# Nanobody variants against a bacterial core-binding (CB) domain-containing protein

Target, a bacterial CB domain-containing protein (possibly a single domain): MKDYYEKSIRALQLAGMSERTQECYTRAVRLLVDFYKKTPDQISEPELEDYFLHRRNTDKWSAATLRIAYSGIKFFFVNVLQRYCQLNCVNSLSLQLLPKRQILSHFSKRV

Starting nanobody, numbered sequentially along the chain: DVQLVESGGGLVQPGGSLRLSCAASESDISKHSMAWYRQGPGEQRELVAVIFRDGTTRYADSVKGRFTISRDNAKNMVYLLMSNLRPEDTAVYYCNRYYQGPWGQGTQVTVSS

Predicted complex (target, then binder):
């Protein structure tokens, strides 16, 4: 049984990432672990796709939030787990997000 | 931010038992996988047990069958019941969200005859 958090922080620091990026990327992986209730090395590429679709379509995450989550999870899988080819293939237009107009309208109504 | 306070450590004889407690004060732990870690003298911190959001648990091989992680979401508490303790279980024990630092102060467990 493994916990990859410290390896993740080390990899992010070696890549020159800011403290804010380290916080955002590690949070993205933690939320993924909490979603599937698995260690991150046991999460499949189909489960990753379903995860982003759920966060987009059910939890209504913003385009910006989804891009940060995608970047953080991709960084982890590529640089810590060394699993890269399938995630790169899935990072296509399917992660193109809600129209900007819809998102802006939603934020405007909060004020 | 979640603040977590570990307690329940102490000095016990080999074969003894202890129950560690982890109190969360600022956020709802039911939304998170929670874990116990330990760090022995001169050793790296190691994952001891995890309880996932659905109640599923996993244990390090060195403690399997002797330790039990549990939680009470209504009280916002996580527990570690340690049974049949051995001198090699001597460590500072930490509670945290799984896949996270930073760490609290922990609670010292000392198993000595």

All structures were computed, and every effect on binding is a prediction rather than a measurement.

(1) K31L+R58Y was applied to the starting nanobody, the first template (the best design so far). Binder K31 in CDR1 had no consistent target contact, while R58 in CDR2 hydrogen-bonded to target Q42. When these edits were introduced, predicted binding weakened, and the template was kept. The variant could not be placed reliably on the target, leaving the cause open.

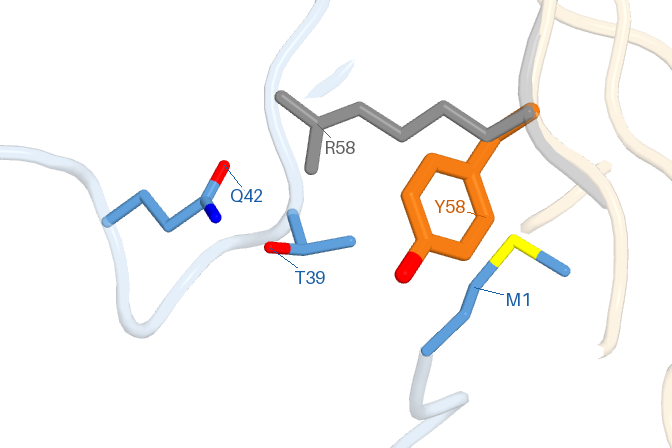
R58Y overlaid on the template pose near target M1, T39 and Q42, with the old side chain gray, the new one orange and target residues blue. Each close-up shows one of several predicted models, with close polar atoms joined by dashes; the discussion ignores those that don't recur across predictions.

(2) S33M+V50R replaced binder S33 in CDR1, which hydrogen-bonded to target D34, and V50 in CDR2, which lay against target M1. Predicted affinity diminished, and both edits were dropped. No dependable pose emerged. Either longer side chain may have crowded the interface.

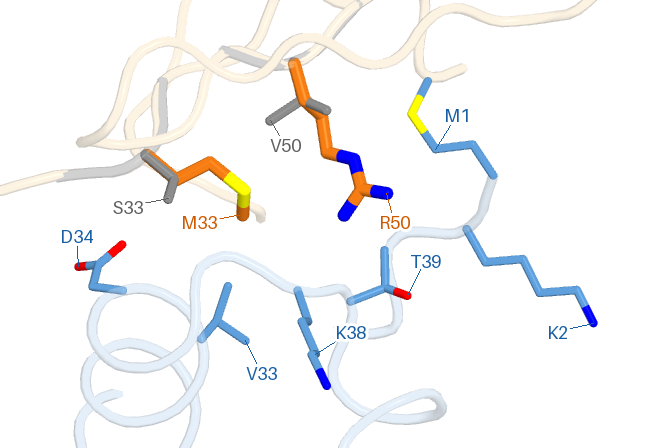
S33M+V50R overlaid on the template pose, with target M1, K2, V33, D34, K38 and T39.

(3) R58W+G101L changed the binder arginine bonded to target Q42 and a CDR3 glycine that grazed target Y5. The modelled complex was likely looser than with the template, which was retained. The binding geometry was uncertain, and neither edit could be singled out.

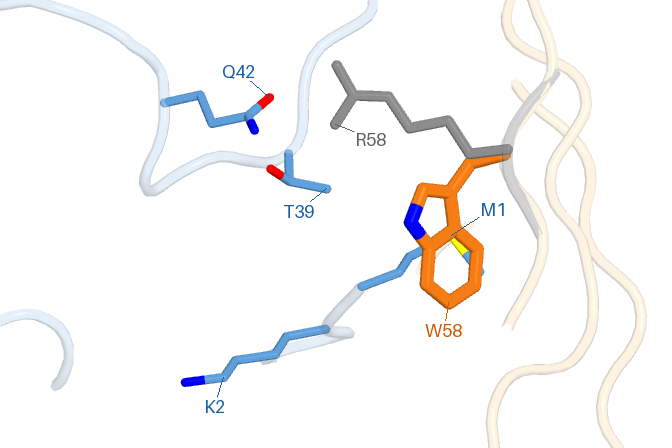
R58W overlaid on the template pose, with target M1, K2, T39 and Q42.

(4) Y98F removed the hydroxyl from a binder CDR3 tyrosine that rested against target D3 and V33. The variant gave a predicted loss of affinity, so Y98 stayed. Its pose was unresolved, but the hydroxyl may have suited the polar surroundings of target D3.

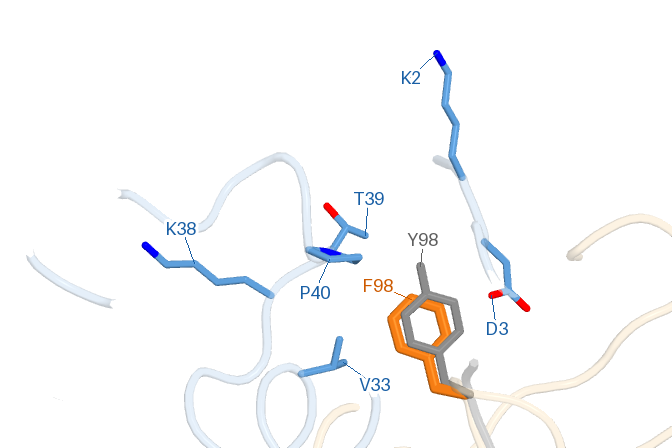
Y98F overlaid on the template pose, with target K2, D3, V33, K38, T39 and P40.

(5) R58Y alone replaced the binder's hydrogen-bond partner for target Q42. In the predictions, it appeared to compromise binding and was not kept. Although no reliable pose was obtained, the result suggested that a rigid ring substituted poorly for the flexible, charged arginine.

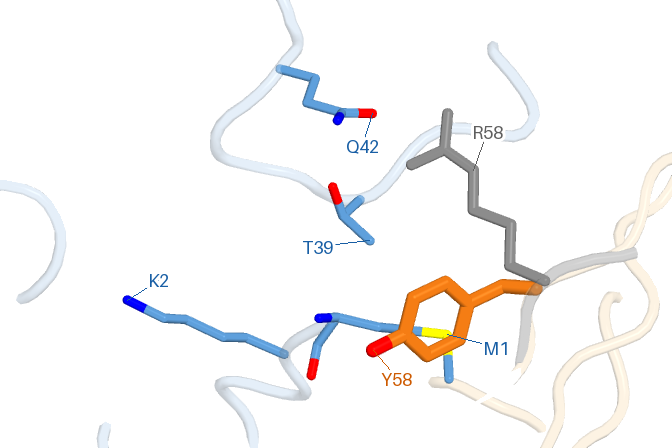
R58Y overlaid on the template pose, with target M1, K2, T39 and Q42.

(6) Y99F+Q100Y altered CDR3. Binder Y99 sat in a pocket formed by target Y4, Y5, T26, V29, R30 and F76 and hydrogen-bonded to target S8. Binder Q100 lay against target R30 and hydrogen-bonded to it. With these edits, predicted binding improved greatly, and the variant became the template. F99 kept the pocket contacts, lost the S8 bond and made a backbone hydrogen bond to R30, while Y100 rested against R30. The largely nonpolar pocket may have preferred a ring without a hydroxyl, and tyrosine can stack on arginine, but this variant did not separate the two effects.

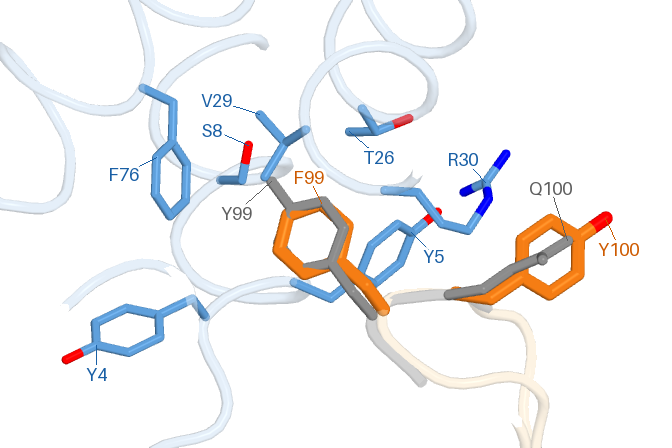
Y99F+Q100Y with target Y4, Y5, S8, T26, V29, R30 and F76.

(7) F99Y restored the hydroxyl to the binder ring in that pocket. Predicted affinity fell relative to the template, and F99 was retained. Y99 regained the hydrogen bond to target S8, but binder Y100 lost its packing against target R30. The bond apparently did not repay the cost of burying a polar group or disturbing the neighboring ring.

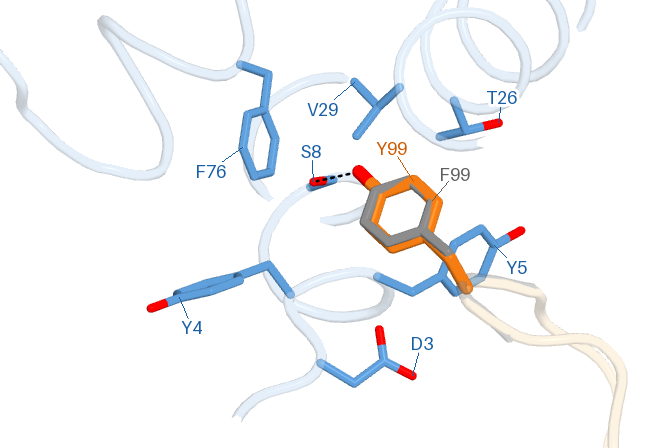
F99Y with target D3, Y4, Y5, S8, T26, V29 and F76.

(8) F99Y+Y100R changed both the binder's pocket residue and the ring lying on target R30. The modelled complex was likely far looser than with the template, and the variant was discarded. No pose could be assigned with confidence. The loss exceeded that for F99Y alone, suggesting an added cost from removing the ring or placing a positive charge near R30.

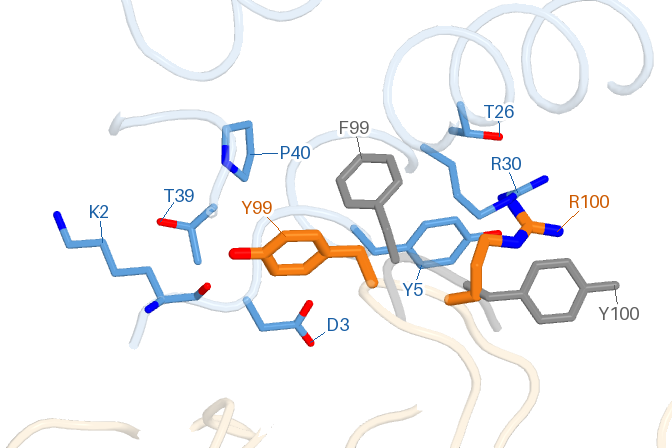
F99Y+Y100R overlaid on the template pose, with target K2, D3, Y5, T26, R30, T39 and P40.

(9) F52W+F99W+Y100R replaced binder F52 in CDR2, which contacted target K37, together with F99 in the pocket and Y100 on target R30. The variant gave a predicted gain in affinity and became the template. W52 hydrogen-bonded to target D34 and spread over D34, K37 and K38. W99 preserved the pocket contacts and backbone bond and also reached target P40, whereas R100 only brushed target Y5. The broader contacts of the tryptophans plausibly outweighed the lost packing at position 100, although no edit was isolated.

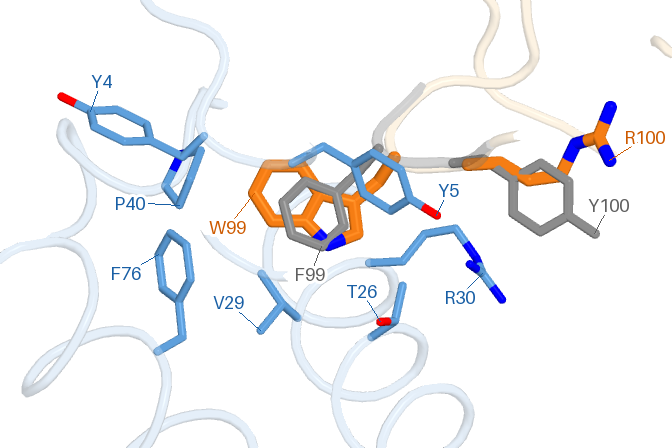
F99W+Y100R with target Y4, Y5, T26, V29, R30, P40 and F76.

(10) R58K+Y98L+R100L spanned CDR2 and CDR3. In this template, binder R58 hydrogen-bonded to the backbone of target K37 and touched K38, binder Y98 lay on target V33, and binder R100 grazed target Y5. The edits appeared to compromise predicted binding severely and were dropped. The pose was uncertain. Lysine's shorter reach or the loss of the ring at position 98 could have contributed.

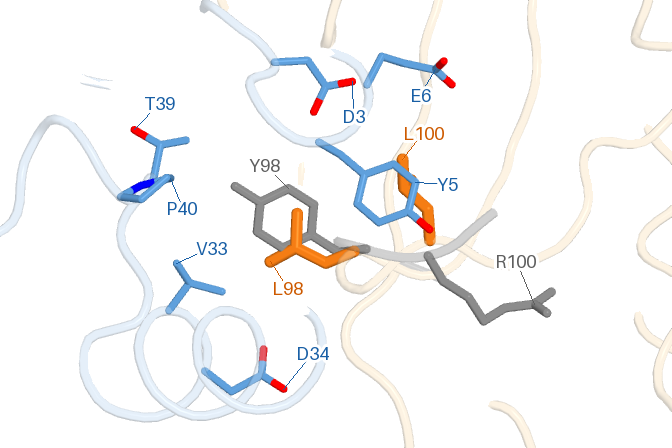
Y98L+R100L overlaid on the template pose, with target D3, Y5, E6, V33, D34, T39 and P40.

(11) D54W+T56H+Y59F altered CDR2. Binder D54 and T56 both contacted target K37, with D54 forming a salt bridge, and binder Y59 made marginal contact with target M1. When the edits were introduced, predicted binding weakened sharply, and the template stood. No reliable pose was found, but exchanging K37's acidic partner for a bulky ring was a plausible cause.

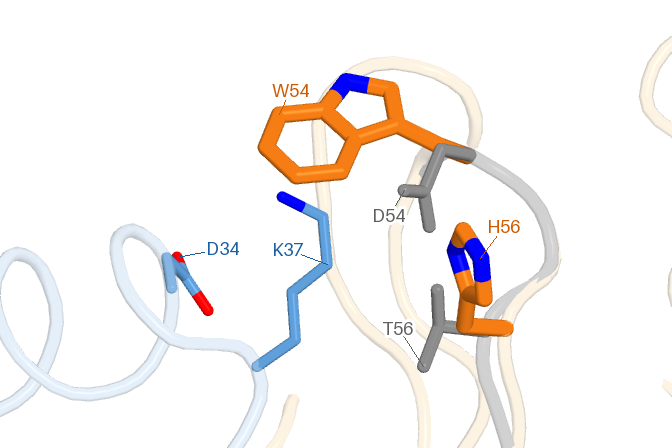
D54W+T56H overlaid on the template pose, with target D34 and K37.

(12) W52Y+Y59K replaced the binder tryptophan covering target D34, K37 and K38 and the tyrosine skimming target M1. Predicted affinity diminished, and neither edit was kept. Y52 retained only the K37 contact, K59 remained peripheral, and binder D54 lost its packing against K37. New hydrogen bonds elsewhere, to target M1 and D3, did not compensate. Losing the indole's broad face and its bond to D34 was the likelier explanation.

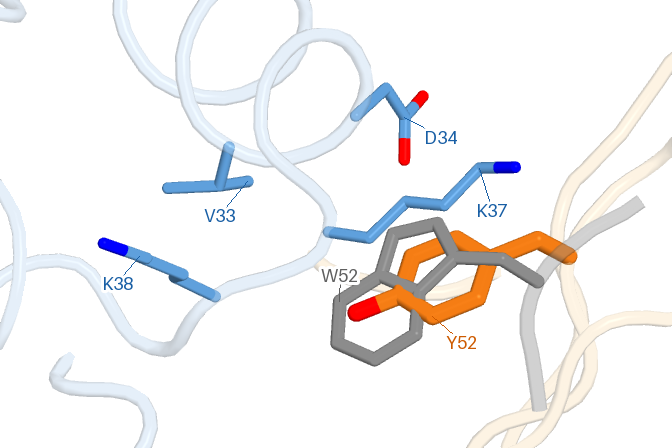
W52Y with target V33, D34, K37 and K38.

(13) W99L placed leucine at the binder position that occupied the pocket lined by target Y4, Y5, V29 and F76. The modelled complex was likely much looser than with the template, so W99 stayed. The variant had no well-defined pose. A smaller, branched side chain probably could not fill a site suited to a flat aromatic ring.

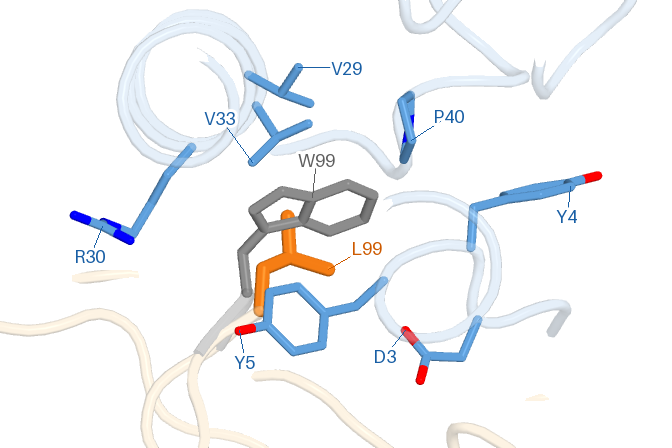
W99L overlaid on the template pose, with target D3, Y4, Y5, V29, R30, V33 and P40.

(14) S33A+R100Y changed the binder serine hydrogen-bonded to target D34 and the arginine that brushed target Y5. The variant gave a predicted gain in affinity and became the template. A33 scarcely reached D34, while Y100 lay against target R30. Binder L47 gained a backbone-to-backbone hydrogen bond with target M1, and binder R97 was no longer close to the like-charged R30. Restored ring packing and reduced repulsion may have explained the gain, though the share due to S33A was unknown.

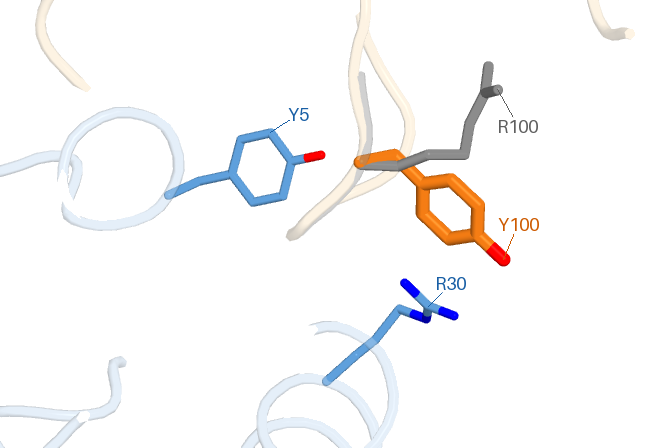
R100Y with target Y5 and R30.

(15) G101P replaced the binder CDR3 glycine, whose backbone now hydrogen-bonded to target Y5. In the predictions, the edit appeared to boost binding, and it was carried forward. P101 packed against Y5 in place of that bond. Binder W99 gained contact with target S8 and V33 while losing P40, and framework R45 moved its salt bridge from target E6 to D3. Proline may have supplied nonpolar surface while stiffening the loop that held W99.

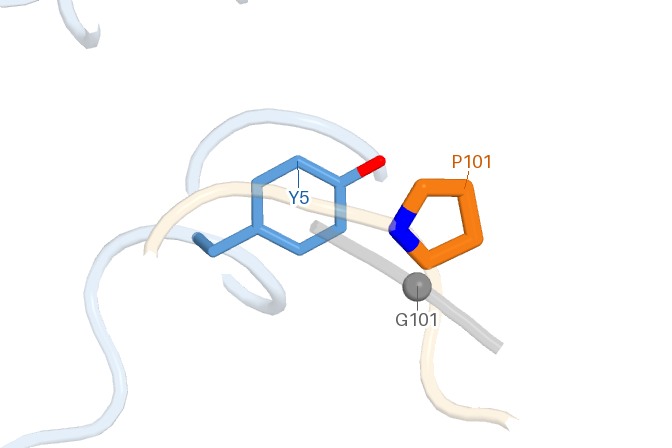
G101P with target Y5.

(16) W52K+Y100W changed two binder aromatics. W52 hydrogen-bonded to target D34 and the V33 backbone and covered D34, K37 and K38, while Y100 rested on target R30. With these edits, predicted binding weakened greatly, and the template was kept. No dependable pose emerged. A lysine beside target K37 and K38 may have been repelled, but a cost from W100 could not be excluded.

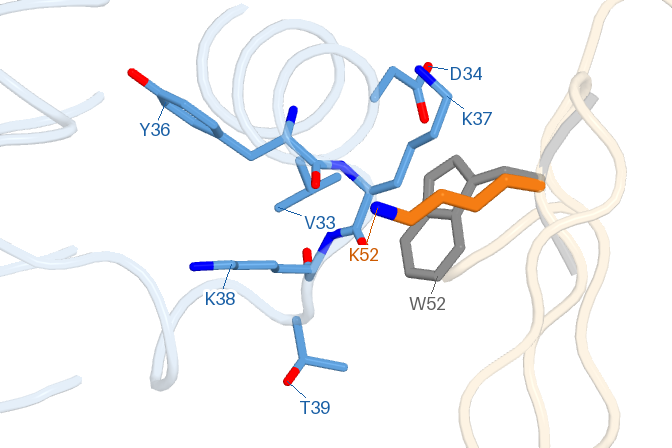
W52K overlaid on the template pose, with target V33, D34, Y36, K37, K38 and T39.

The best design was variant 15, which carried S33A+F52W+Y99W+Q100Y+G101P relative to the start. Its interface was modelled with confidence, and it was predicted to bind far better than the starting nanobody.

Final sequence: DVQLVESGGGLVQPGGSLRLSCAASESDISKHAMAWYRQGPGEQRELVAVIWRDGTTRYADSVKGRFTISRDNAKNMVYLLMSNLRPEDTAVYYCNRYWYPPWGQGTQVTVSS

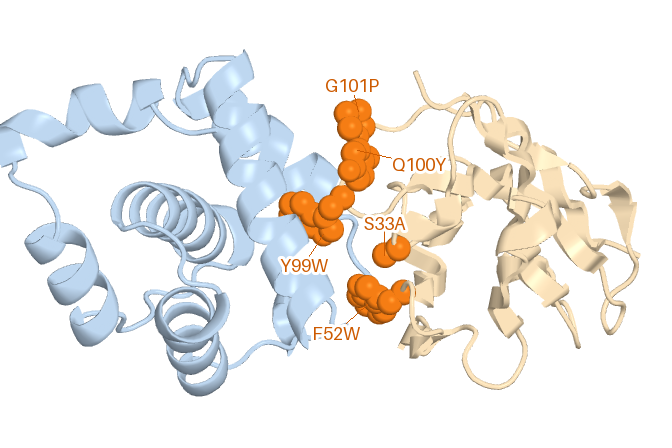
The final complex, with the target pale blue, the binder pale orange and side chains that differ from the start shown as orange spheres.

The predictions favored two aromatic anchors on the binder. Position 99 needed a large ring for the pocket around target Y4, Y5, T26, V29, R30 and F76: phenylalanine outperformed tyrosine, and tryptophan far outperformed leucine. At position 52, tryptophan appeared best suited, bonding to target D34 while covering K37 and K38. Beside the pocket, the favored binder residues were proline at 101, against target Y5, and tyrosine at 100, against target R30, although the evidence for positions 52 and 100 came only from combined edits.

The predictions also favored keeping binder Y98 on target V33 and binder D54, T56 and R58 around target K37, while the unedited framework residues Y37, R45, L47 and A60 met the target's N-terminus. The single edits to avoid were tyrosine at 58, phenylalanine at 98, and leucine or tyrosine at 99. Less certainly, the combined edits argued against long side chains at 33 and 50, lysine or tyrosine at 52, and bulky rings at 54 and 56.